A nanobody against ABHD10

The binder covers a largely nonpolar surface of its target, the mitochondrial palmitoyl-protein thioesterase ABHD10 from Pseudomonadota. This patch comprises a strand near the start of the chain, one face of a helix and neighbouring loops. All structures and outcomes here come from computation, with nothing measured.

Target sequence: MPDLECPFEFPTPEGRSLRGLLIPPPTSNAPLLVFLSGFRSVHSGYKASAIAAWAAQNGCGCLRFDHLGHGISDGPFEAFRIGRGIEEAAAAIASVLQPGQALVLVGSSMGGWMGLEIARRRLLPVAGLLLIAPATEFIARRLGGALRARNRLSQDAGPCRHARPL

Starting nanobody: DVQLQESGGGLVQAGGSLRLSCAASGSIDKLLMVGWWRQAPGKEREFVARIVNSVPPTLADSVKGRFTISIDSAENTLALQMNRLKPEDTAVYYCFAIRNHDYWGQGTQVTVSS

Folding the sequences together gives this model.
């Protein structure tokens, strides 16, 4: 099975980069799901990986990345601050979000709180917010029914590049 | 909400330059992402350039080295400086912004003759 994920990197103004993985949406009409990690969690965790796998199977894009000071992202752990983390996450999402693309934020614990703040502060055009419960399959089935993009996958939707035209 | 209005389009010879401007009704510095998309006849709208927050601008490969995007906070405008224009740059150019919604300008025509 080809891996649809490609490296993601977003530099903050201070020169530190957020890093993770992106499944490019297969069409401009496909939703982008974004997994927001919890405190001390990384983009490669079970919940994030399950959401990415679901997105791949259902014709959606998926962005997952580590906050500063976490996982493969820059900076010491002590540099992470949730207020700046919210703004950094919003900017990282904006760097890959295409015009008109439905945006669904997915998170648990701190990541869920961050998603709520992004929506509350109207930083991005959030179409949906999912707080992950232990029943990840339940959430994925409901998301698939509500946001299922037509499966019009083509080879032209291959690996992403950060600067790729939208 | 936010209203965007482009200006500065027109007819120019290949190799020439144009400067597009986009005026915003609200503070442009409060918009998370602002940028330019273009649509050539018979084609889908395509990305040209954007500024996300305070990070360096991103430009499409086809315009790198020729186009520059900038924000003038004092005038509350987004600009696109287009140099060494080619016939392939002929399109309607749209100002675009993201906040709680997508916001589009009305578009301005750029025509590059050979």
């Amino acid at each position: 099975m080809p891996d649809l994920e490609c490296p993601f990197e977003f530099p903050t103004p201070e020169g530190r980069s957020l890093r993770g993985l992106l499944i490019p949406p297969p069409t401009s009409n496909a939703p982008l799901l974004v997994f927001l990690s919890g405190f001390r969690s990384v983009h490669s965790g079970y919940k994030a990986s399950a959401i990415a796998a679901w997105a791949a199977q259902n014709g959606c894009g998926c962005l997952r990345f580590d906050h500063l000071g976490h996982g493969i992202s820059d900076g010491p752990f002590e540099a992470f601050r949730i207020g700046r983390g919210i703004e950094e996450a919003a900017a990282a999402i904006a760097s890959v979000l295409q015009p008109g693309q439905a945006l669904v934020l997915v998170g648990s614990s701190m990541g869920g709180w961050m998603g709520l703040e992004i929506a509350r502060r109207r930083l991005l055009p959030v179409a949906g917010l999912l707080l992950i419960a232990p029943a990840t399959e339940f959430i994925a089935r409901r998301l698939g029914g509500a946001l299922r993009a037509r499966n019009r996958l083509s080879q032209d939707a291959g690996p992403c590049r950060h600067a790729r035209p939208l | 909400d936010v209203q965007l209005q482009e200006s500065g389009g027109g007819l120019v010879q290949a190799g020439g330059s144009l400067r597009l401007s986009c005026a915003a009704s609200g503070s442009i510095d409060k918009l998370l992402m602002v940028g330019w998309w273009r649509q050539a006849p018979g084609k889908e709208r395509e990305f040209v350039a954007r500024i996300v927050n305070s990070v360096p601008p991103t430009l499409a490969d086809s315009v790198k080295g020729r186009f520059t995007i900038s924000i003038d906070s004092a005038e509350n405008t987004l600009a696109l400086q287009m140099n060494r224009l080619k016939p392939e740059d002929t399109a309607v150019y749209y100002c675009f912004a993201i906040r709680n919604h997508d916001y589009w300008g009305q578009g301005t025509q750029v025509t590059v003759s050979s």

Numbering is sequential along each chain rather than by an antibody scheme. Each variant is compared with the working design, the best so far.

What happens with arginine in place of Asn100 and asparagine in place of Asp102? In the binder's CDR3, Asn100 rests on the target's Arg122, while Asp102 lies against target Pro99 and hydrogen-bonds to the backbone of Gly100. Predicted binding is about the same, and neither edit is kept. Arg100 still meets Arg122, despite their like charges. Asn102 loses the packing but keeps the hydrogen bond, which apparently needs no negative charge.

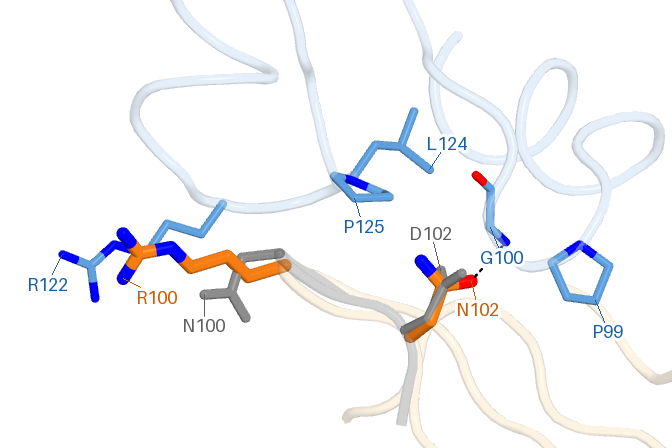
Arg100 and Asn102 near target Pro99, Gly100 and Arg122, with old side chains gray, new ones orange and target residues blue. In every panel, a dashed line is a polar contact in that particular model; only those that persist from model to model count as bonds in the text.

How does CDR3 respond to glycine in place of Ile98 and leucine in place of His101? Ile98 sits against the target's Leu97 and Pro125, and His101 only grazes Pro125. Computed binding goes down sharply, and no reliable complex emerges. Glycine removes a nonpolar side chain and loosens the backbone, a plausible cause, though the two edits cannot be separated.

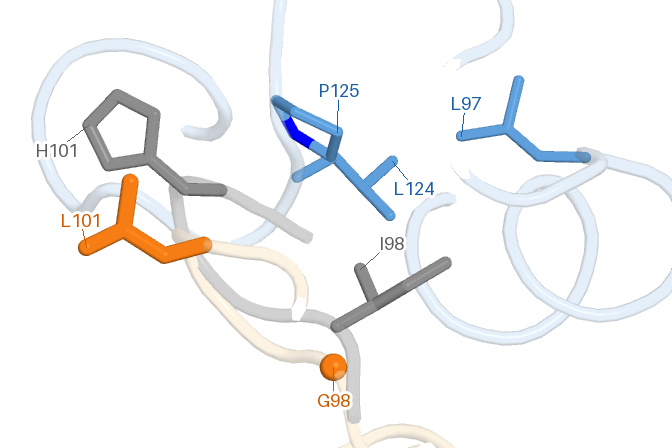
Glycine in place of Ile98 and leucine in place of His101, near target Leu97, Leu124 and Pro125.

What does proline in place of Leu32 do? This CDR1 leucine nestles against Ala90, Ala91 and Ala94 of the target helix, and against Leu124. The edit is predicted to impair binding. Pro32 trades all those partners for target Leu123, while the binder's Arg99 settles against Arg122. Small alanines leave room for a projecting nonpolar side chain, which proline's compact ring probably cannot supply.

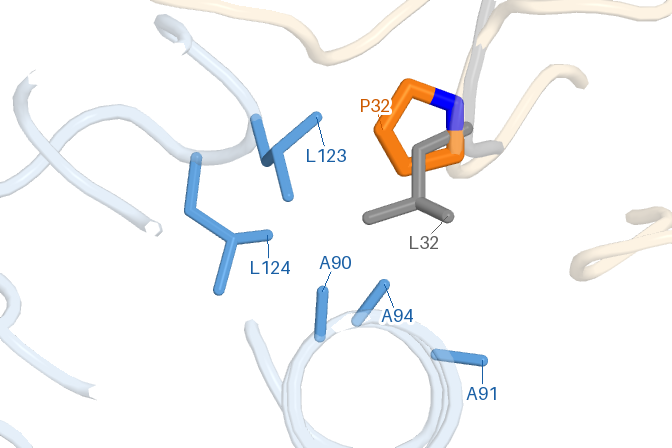
Proline in place of Leu32, with target Ala90, Ala91, Ala94, Leu123 and Leu124.

What follows from proline in place of Ser54, phenylalanine in place of Leu59, lysine in place of Arg99 and threonine in place of Asp102? In CDR2, Ser54 touches target Pro13 and Leu59 has no lasting contact. Arg99 skims the target loop from Arg122 to Pro125, and Asp102 engages target Pro99 and Gly100. Predicted binding is much weaker, with the binder's position uncertain. A stiffer CDR2 or a lost hydrogen bond could contribute, but no single edit can be blamed.

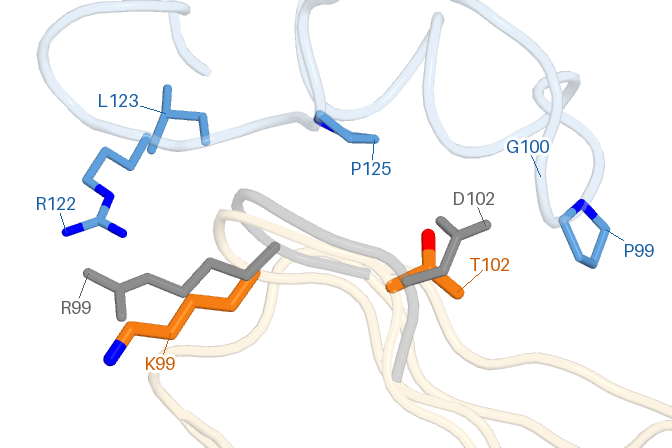
Thr102 and Lys99, laid onto the earlier pose, near target Pro99, Gly100, Arg122 and Pro125.

How does the binder fare with valine in place of Phe96 and glycine in place of Asp102? Both original residues press on the target's Pro99, and Asp102 also bonds to Gly100. Computed binding goes down steeply, leaving no trustworthy arrangement. Aromatic rings pack well against proline, and shrinking both side chains may leave it poorly covered.

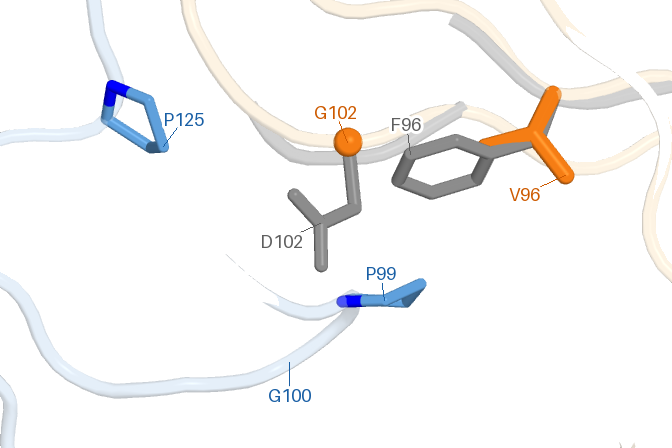
Val96 and Gly102, laid onto the earlier pose, near target Pro99, Gly100 and Pro125.

What comes of isoleucine in place of Leu32, asparagine in place of Arg99, alanine in place of Asn100 and asparagine in place of His101? Leu32 covers the target's helical alanines and Leu124, Asn100 leans on Arg122, and the other two only brush the target. Predicted binding is stronger, and all four edits enter the working design. Ile32 keeps leucine's partners, both new asparagines stay peripheral, and Asp102 loses its packing on target Pro99. Ala100 rests on Arg122 and forms a backbone-to-backbone hydrogen bond with it. That bond may help, as may removing a positive charge near Arg122, but the credit belongs to the set.

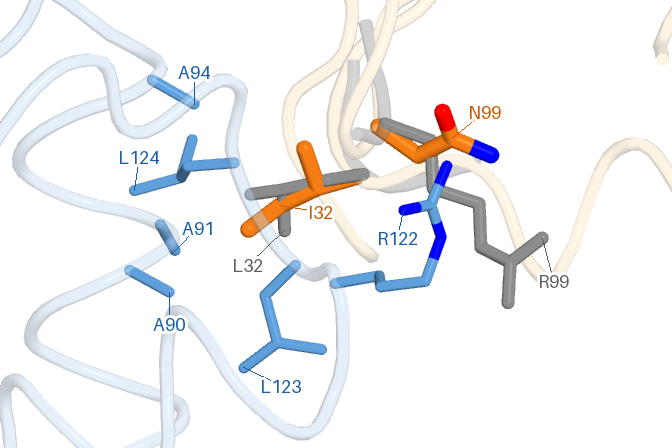
Ile32 and Asn99 with target Ala90, Ala91, Ala94, Arg122, Leu123 and Leu124.

What about proline in place of Ile32, serine in place of Asn53, glycine in place of Ser54 and phenylalanine in place of Asn101? Ile32 lies on the target's alanines and Leu124. The others make glancing contact: Asn53 with Glu87 and Ala91, Ser54 with Pro13, and Asn101 with Arg122 and Pro125. Computed binding goes down. Pro32 again packs only on Leu123, Ser53 has no steady partner, and Gly54 and Phe101 remain marginal. Given its earlier effect alone, proline is the likeliest cause.

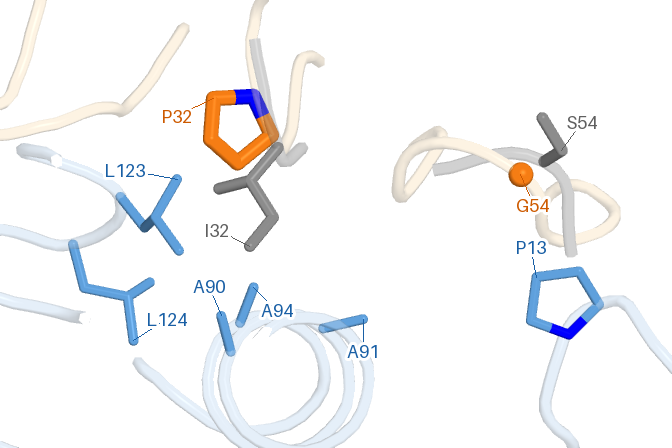
Proline in place of Ile32 and glycine in place of Ser54, near target Pro13, Ala91, Ala94 and Leu123.

What is the effect of methionine in place of Arg50? This CDR2 arginine lies against the target's Ser95 and hydrogen-bonds to its backbone. The edit is predicted to impair binding severely, and no dependable complex forms. Methionine is long but cannot donate a side-chain hydrogen bond, which suggests that arginine's polar tip matters at this helix end.

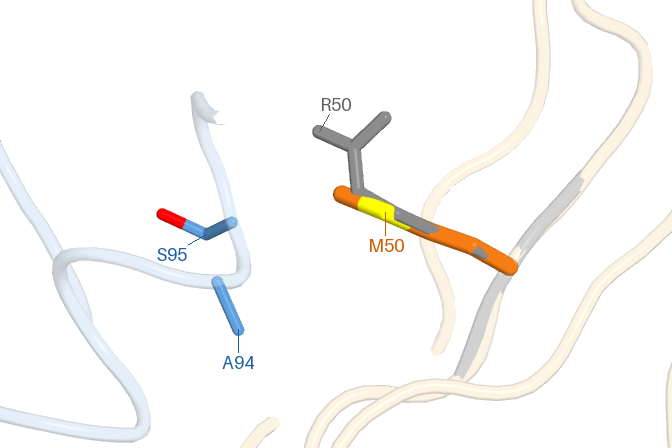
Methionine in place of Arg50, laid onto the earlier pose, beside target Ala94 and Ser95.

What does phenylalanine in place of Val52 bring? The binder's valine sits among target Phe10, Ala91, Ala94 and Ser95. Predicted binding is far weaker, and the binder cannot be placed with confidence. Both residues are nonpolar, so the trouble is probably size: the space between strand and helix seems too tight for a ring.

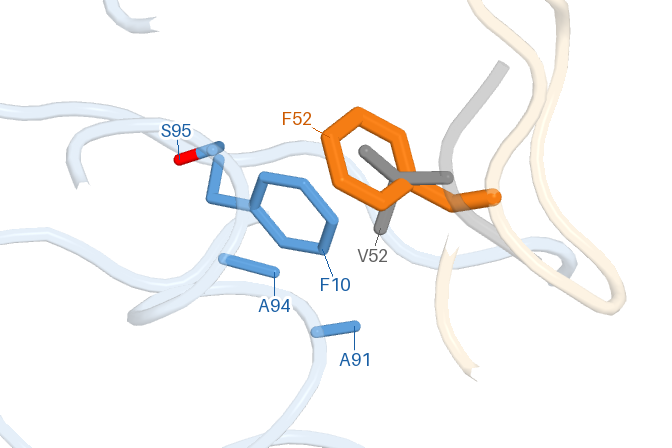
Phenylalanine in place of Val52, with target Phe10, Ala91, Ala94 and Ser95.

What results from leucine in place of Arg50, tyrosine in place of Ser54, serine in place of Ala100 and lysine in place of Asn101? Arg50 and Ala100 bond to the backbones of target Ser95 and Arg122 respectively, while Ser54 brushes Pro13 and Asn101 brushes Arg122 and Pro125. Computed binding goes down a long way, with no settled complex. Leucine, like methionine, lacks arginine's hydrogen-bond donors. That could suffice, leaving the other edits unjudged.

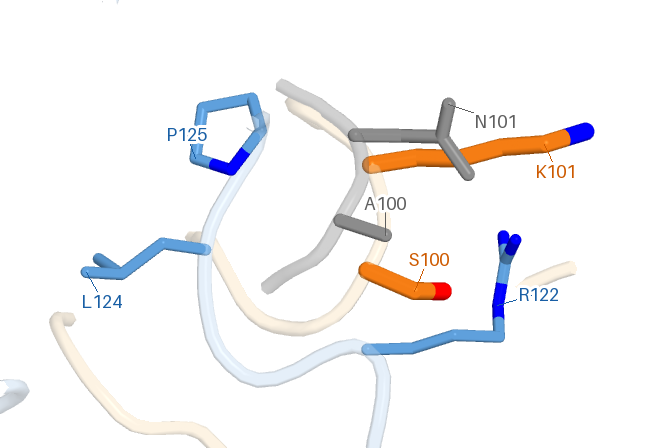
Ser100 and Lys101, laid onto the earlier pose, near target Arg122, Leu124 and Pro125.

How does tyrosine in place of Asn99 play out? The binder's asparagine only skirts the target loop from Arg122 to Pro125. Predicted binding is much weaker. Tyr99 makes faint contact with Arg121 and Arg122, and these slight contacts do not explain so large a drop.

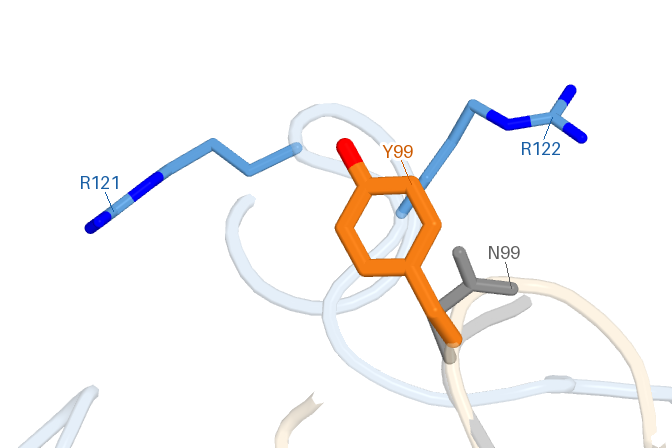
Tyrosine in place of Asn99 near target Arg121 and Arg122, with the old binder laid onto the new pose.

What happens with aspartate in place of Phe96 and serine in place of Ala100? Phe96 covers target Pro99, and Ala100 pairs with Arg122. Together the edits are predicted to impair binding greatly, and the complex is left uncertain. A charged group is a poor partner for proline's nonpolar ring, making aspartate the natural suspect, though serine is never tested alone.

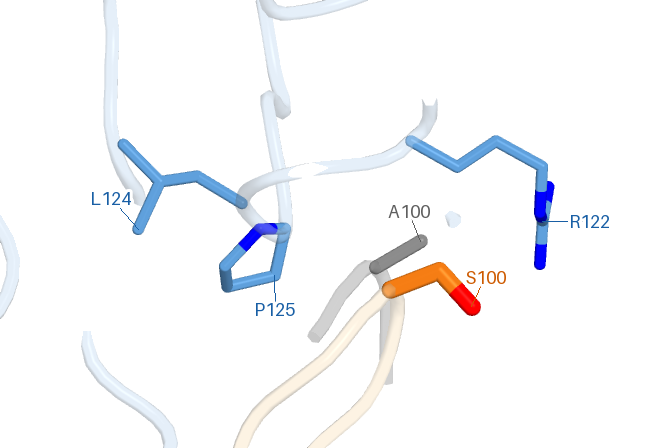
Serine in place of Ala100, laid onto the earlier pose, near target Arg122, Leu124 and Pro125.

What difference does valine in place of Asn53 make? The binder's asparagine lightly touches target Glu87 and Ala91. Computed binding is essentially unchanged, and the working design keeps asparagine. Val53 finds no steady partner, so this position seems to contribute little here.

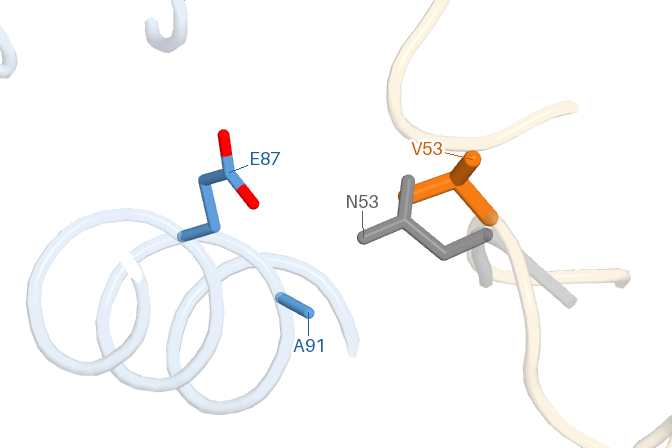
Valine in place of Asn53, near target Glu87 and Ala91.

How does CDR3 take isoleucine in place of Phe96, leucine in place of Ile98, valine in place of Ala100 and leucine in place of Asp102? On the target, Phe96 meets Pro99, Ile98 now just grazes Leu97 and Pro125, Ala100 bonds to Arg122, and Asp102 bonds to Gly100. Predicted binding is far weaker, with no credible placement. Losing both an aromatic ring and a polar side chain may be responsible, but the individual effects are unknown.

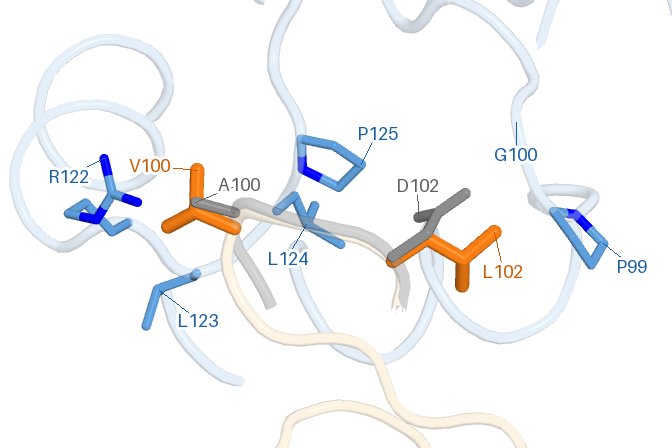
Val100 and Leu102, laid onto the earlier pose, near target Pro99, Gly100, Arg122 and Pro125.

What does tyrosine in place of Val55 do? This CDR2 valine rests on the target's Phe10, Thr12 and Pro13. Computed binding goes up, and the edit joins the working design. Tyr55 keeps those partners and adds Pro11 and Ala91, although Ile32 loses its packing on Ala91 and Val52 on Phe10. The strand's surface seems open enough for a broad ring to cover more of it.

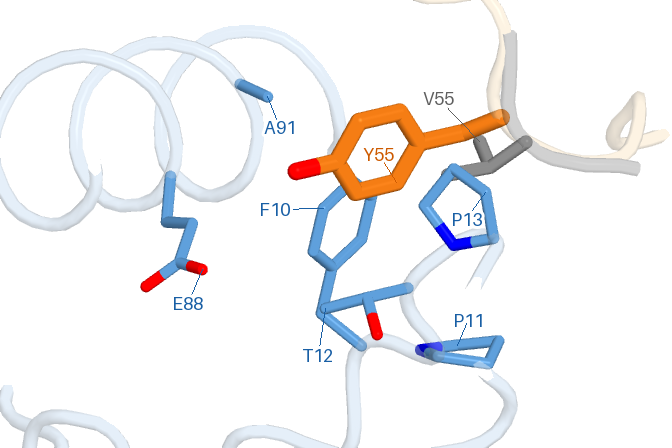
Tyrosine in place of Val55, with target Phe10, Pro11, Thr12, Pro13 and Ala91.

What comes of phenylalanine in place of Pro56 and methionine in place of Ile98? The binder's Pro56 scarcely reaches target Pro11, and Ile98 loosely borders Ala94, Leu97, Leu124 and Pro125. The pair is predicted to improve binding, and both are kept. Phe56 packs against Phe10 and Pro11, and Met98 against Leu97 and Pro125. Ile32 and Val52 regain their lost contacts, and Asn53 now lies on Ala91 while Tyr55 leaves it. Fuller nonpolar packing probably explains the gain, though neither edit is isolated.

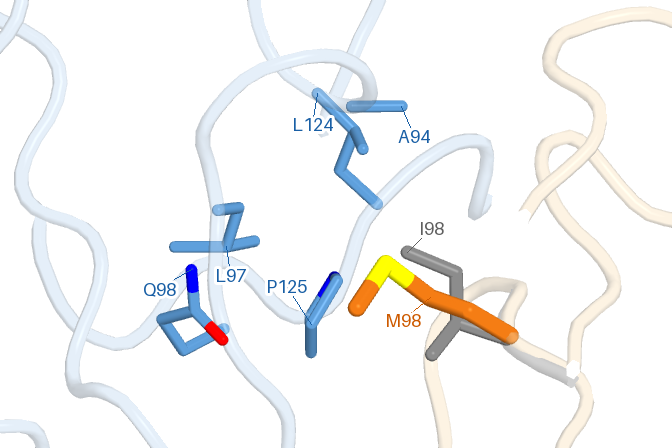
Methionine in place of Ile98, with target Ala94, Leu97, Leu124 and Pro125.

This variant is the best overall, with a confidently modelled interface and much stronger predicted binding than the starting nanobody.

Final nanobody: DVQLQESGGGLVQAGGSLRLSCAASGSIDKLIMVGWWRQAPGKEREFVARIVNSYFPTLADSVKGRFTISIDSAENTLALQMNRLKPEDTAVYYCFAMNANDYWGQGTQVTVSS

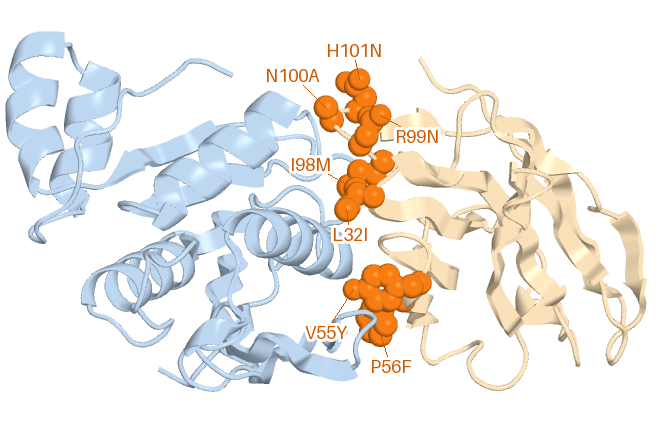
The final complex, with the target pale blue, the binder pale orange and side chains that differ from the start as orange spheres.

What does this target want from a binder? Along its strand from Phe10 to Pro13, the predictions favor aromatic cover: Tyr55, which in the final model also hydrogen-bonds to the Pro11 backbone, and probably Phe56. Against the helix they favor leucine or isoleucine at binder position 32, a compact valine at 52, and Arg50 bonding to the backbone of Ser95.

In the loops, the favored design surrounds target Pro99 with Phe96 and the framework's Trp37 and Trp104, and sets Met98 against Leu97 and Pro125. Ala100 pairs with the backbone of Arg122, and aspartate or asparagine at binder position 102 can bond to target Gly100.

The predictions disfavor proline at binder position 32, nonpolar replacements for Arg50, phenylalanine at 52 and tyrosine at 99. Replacing Phe96 or putting glycine at 98 also looks risky, though that evidence comes only from combined edits.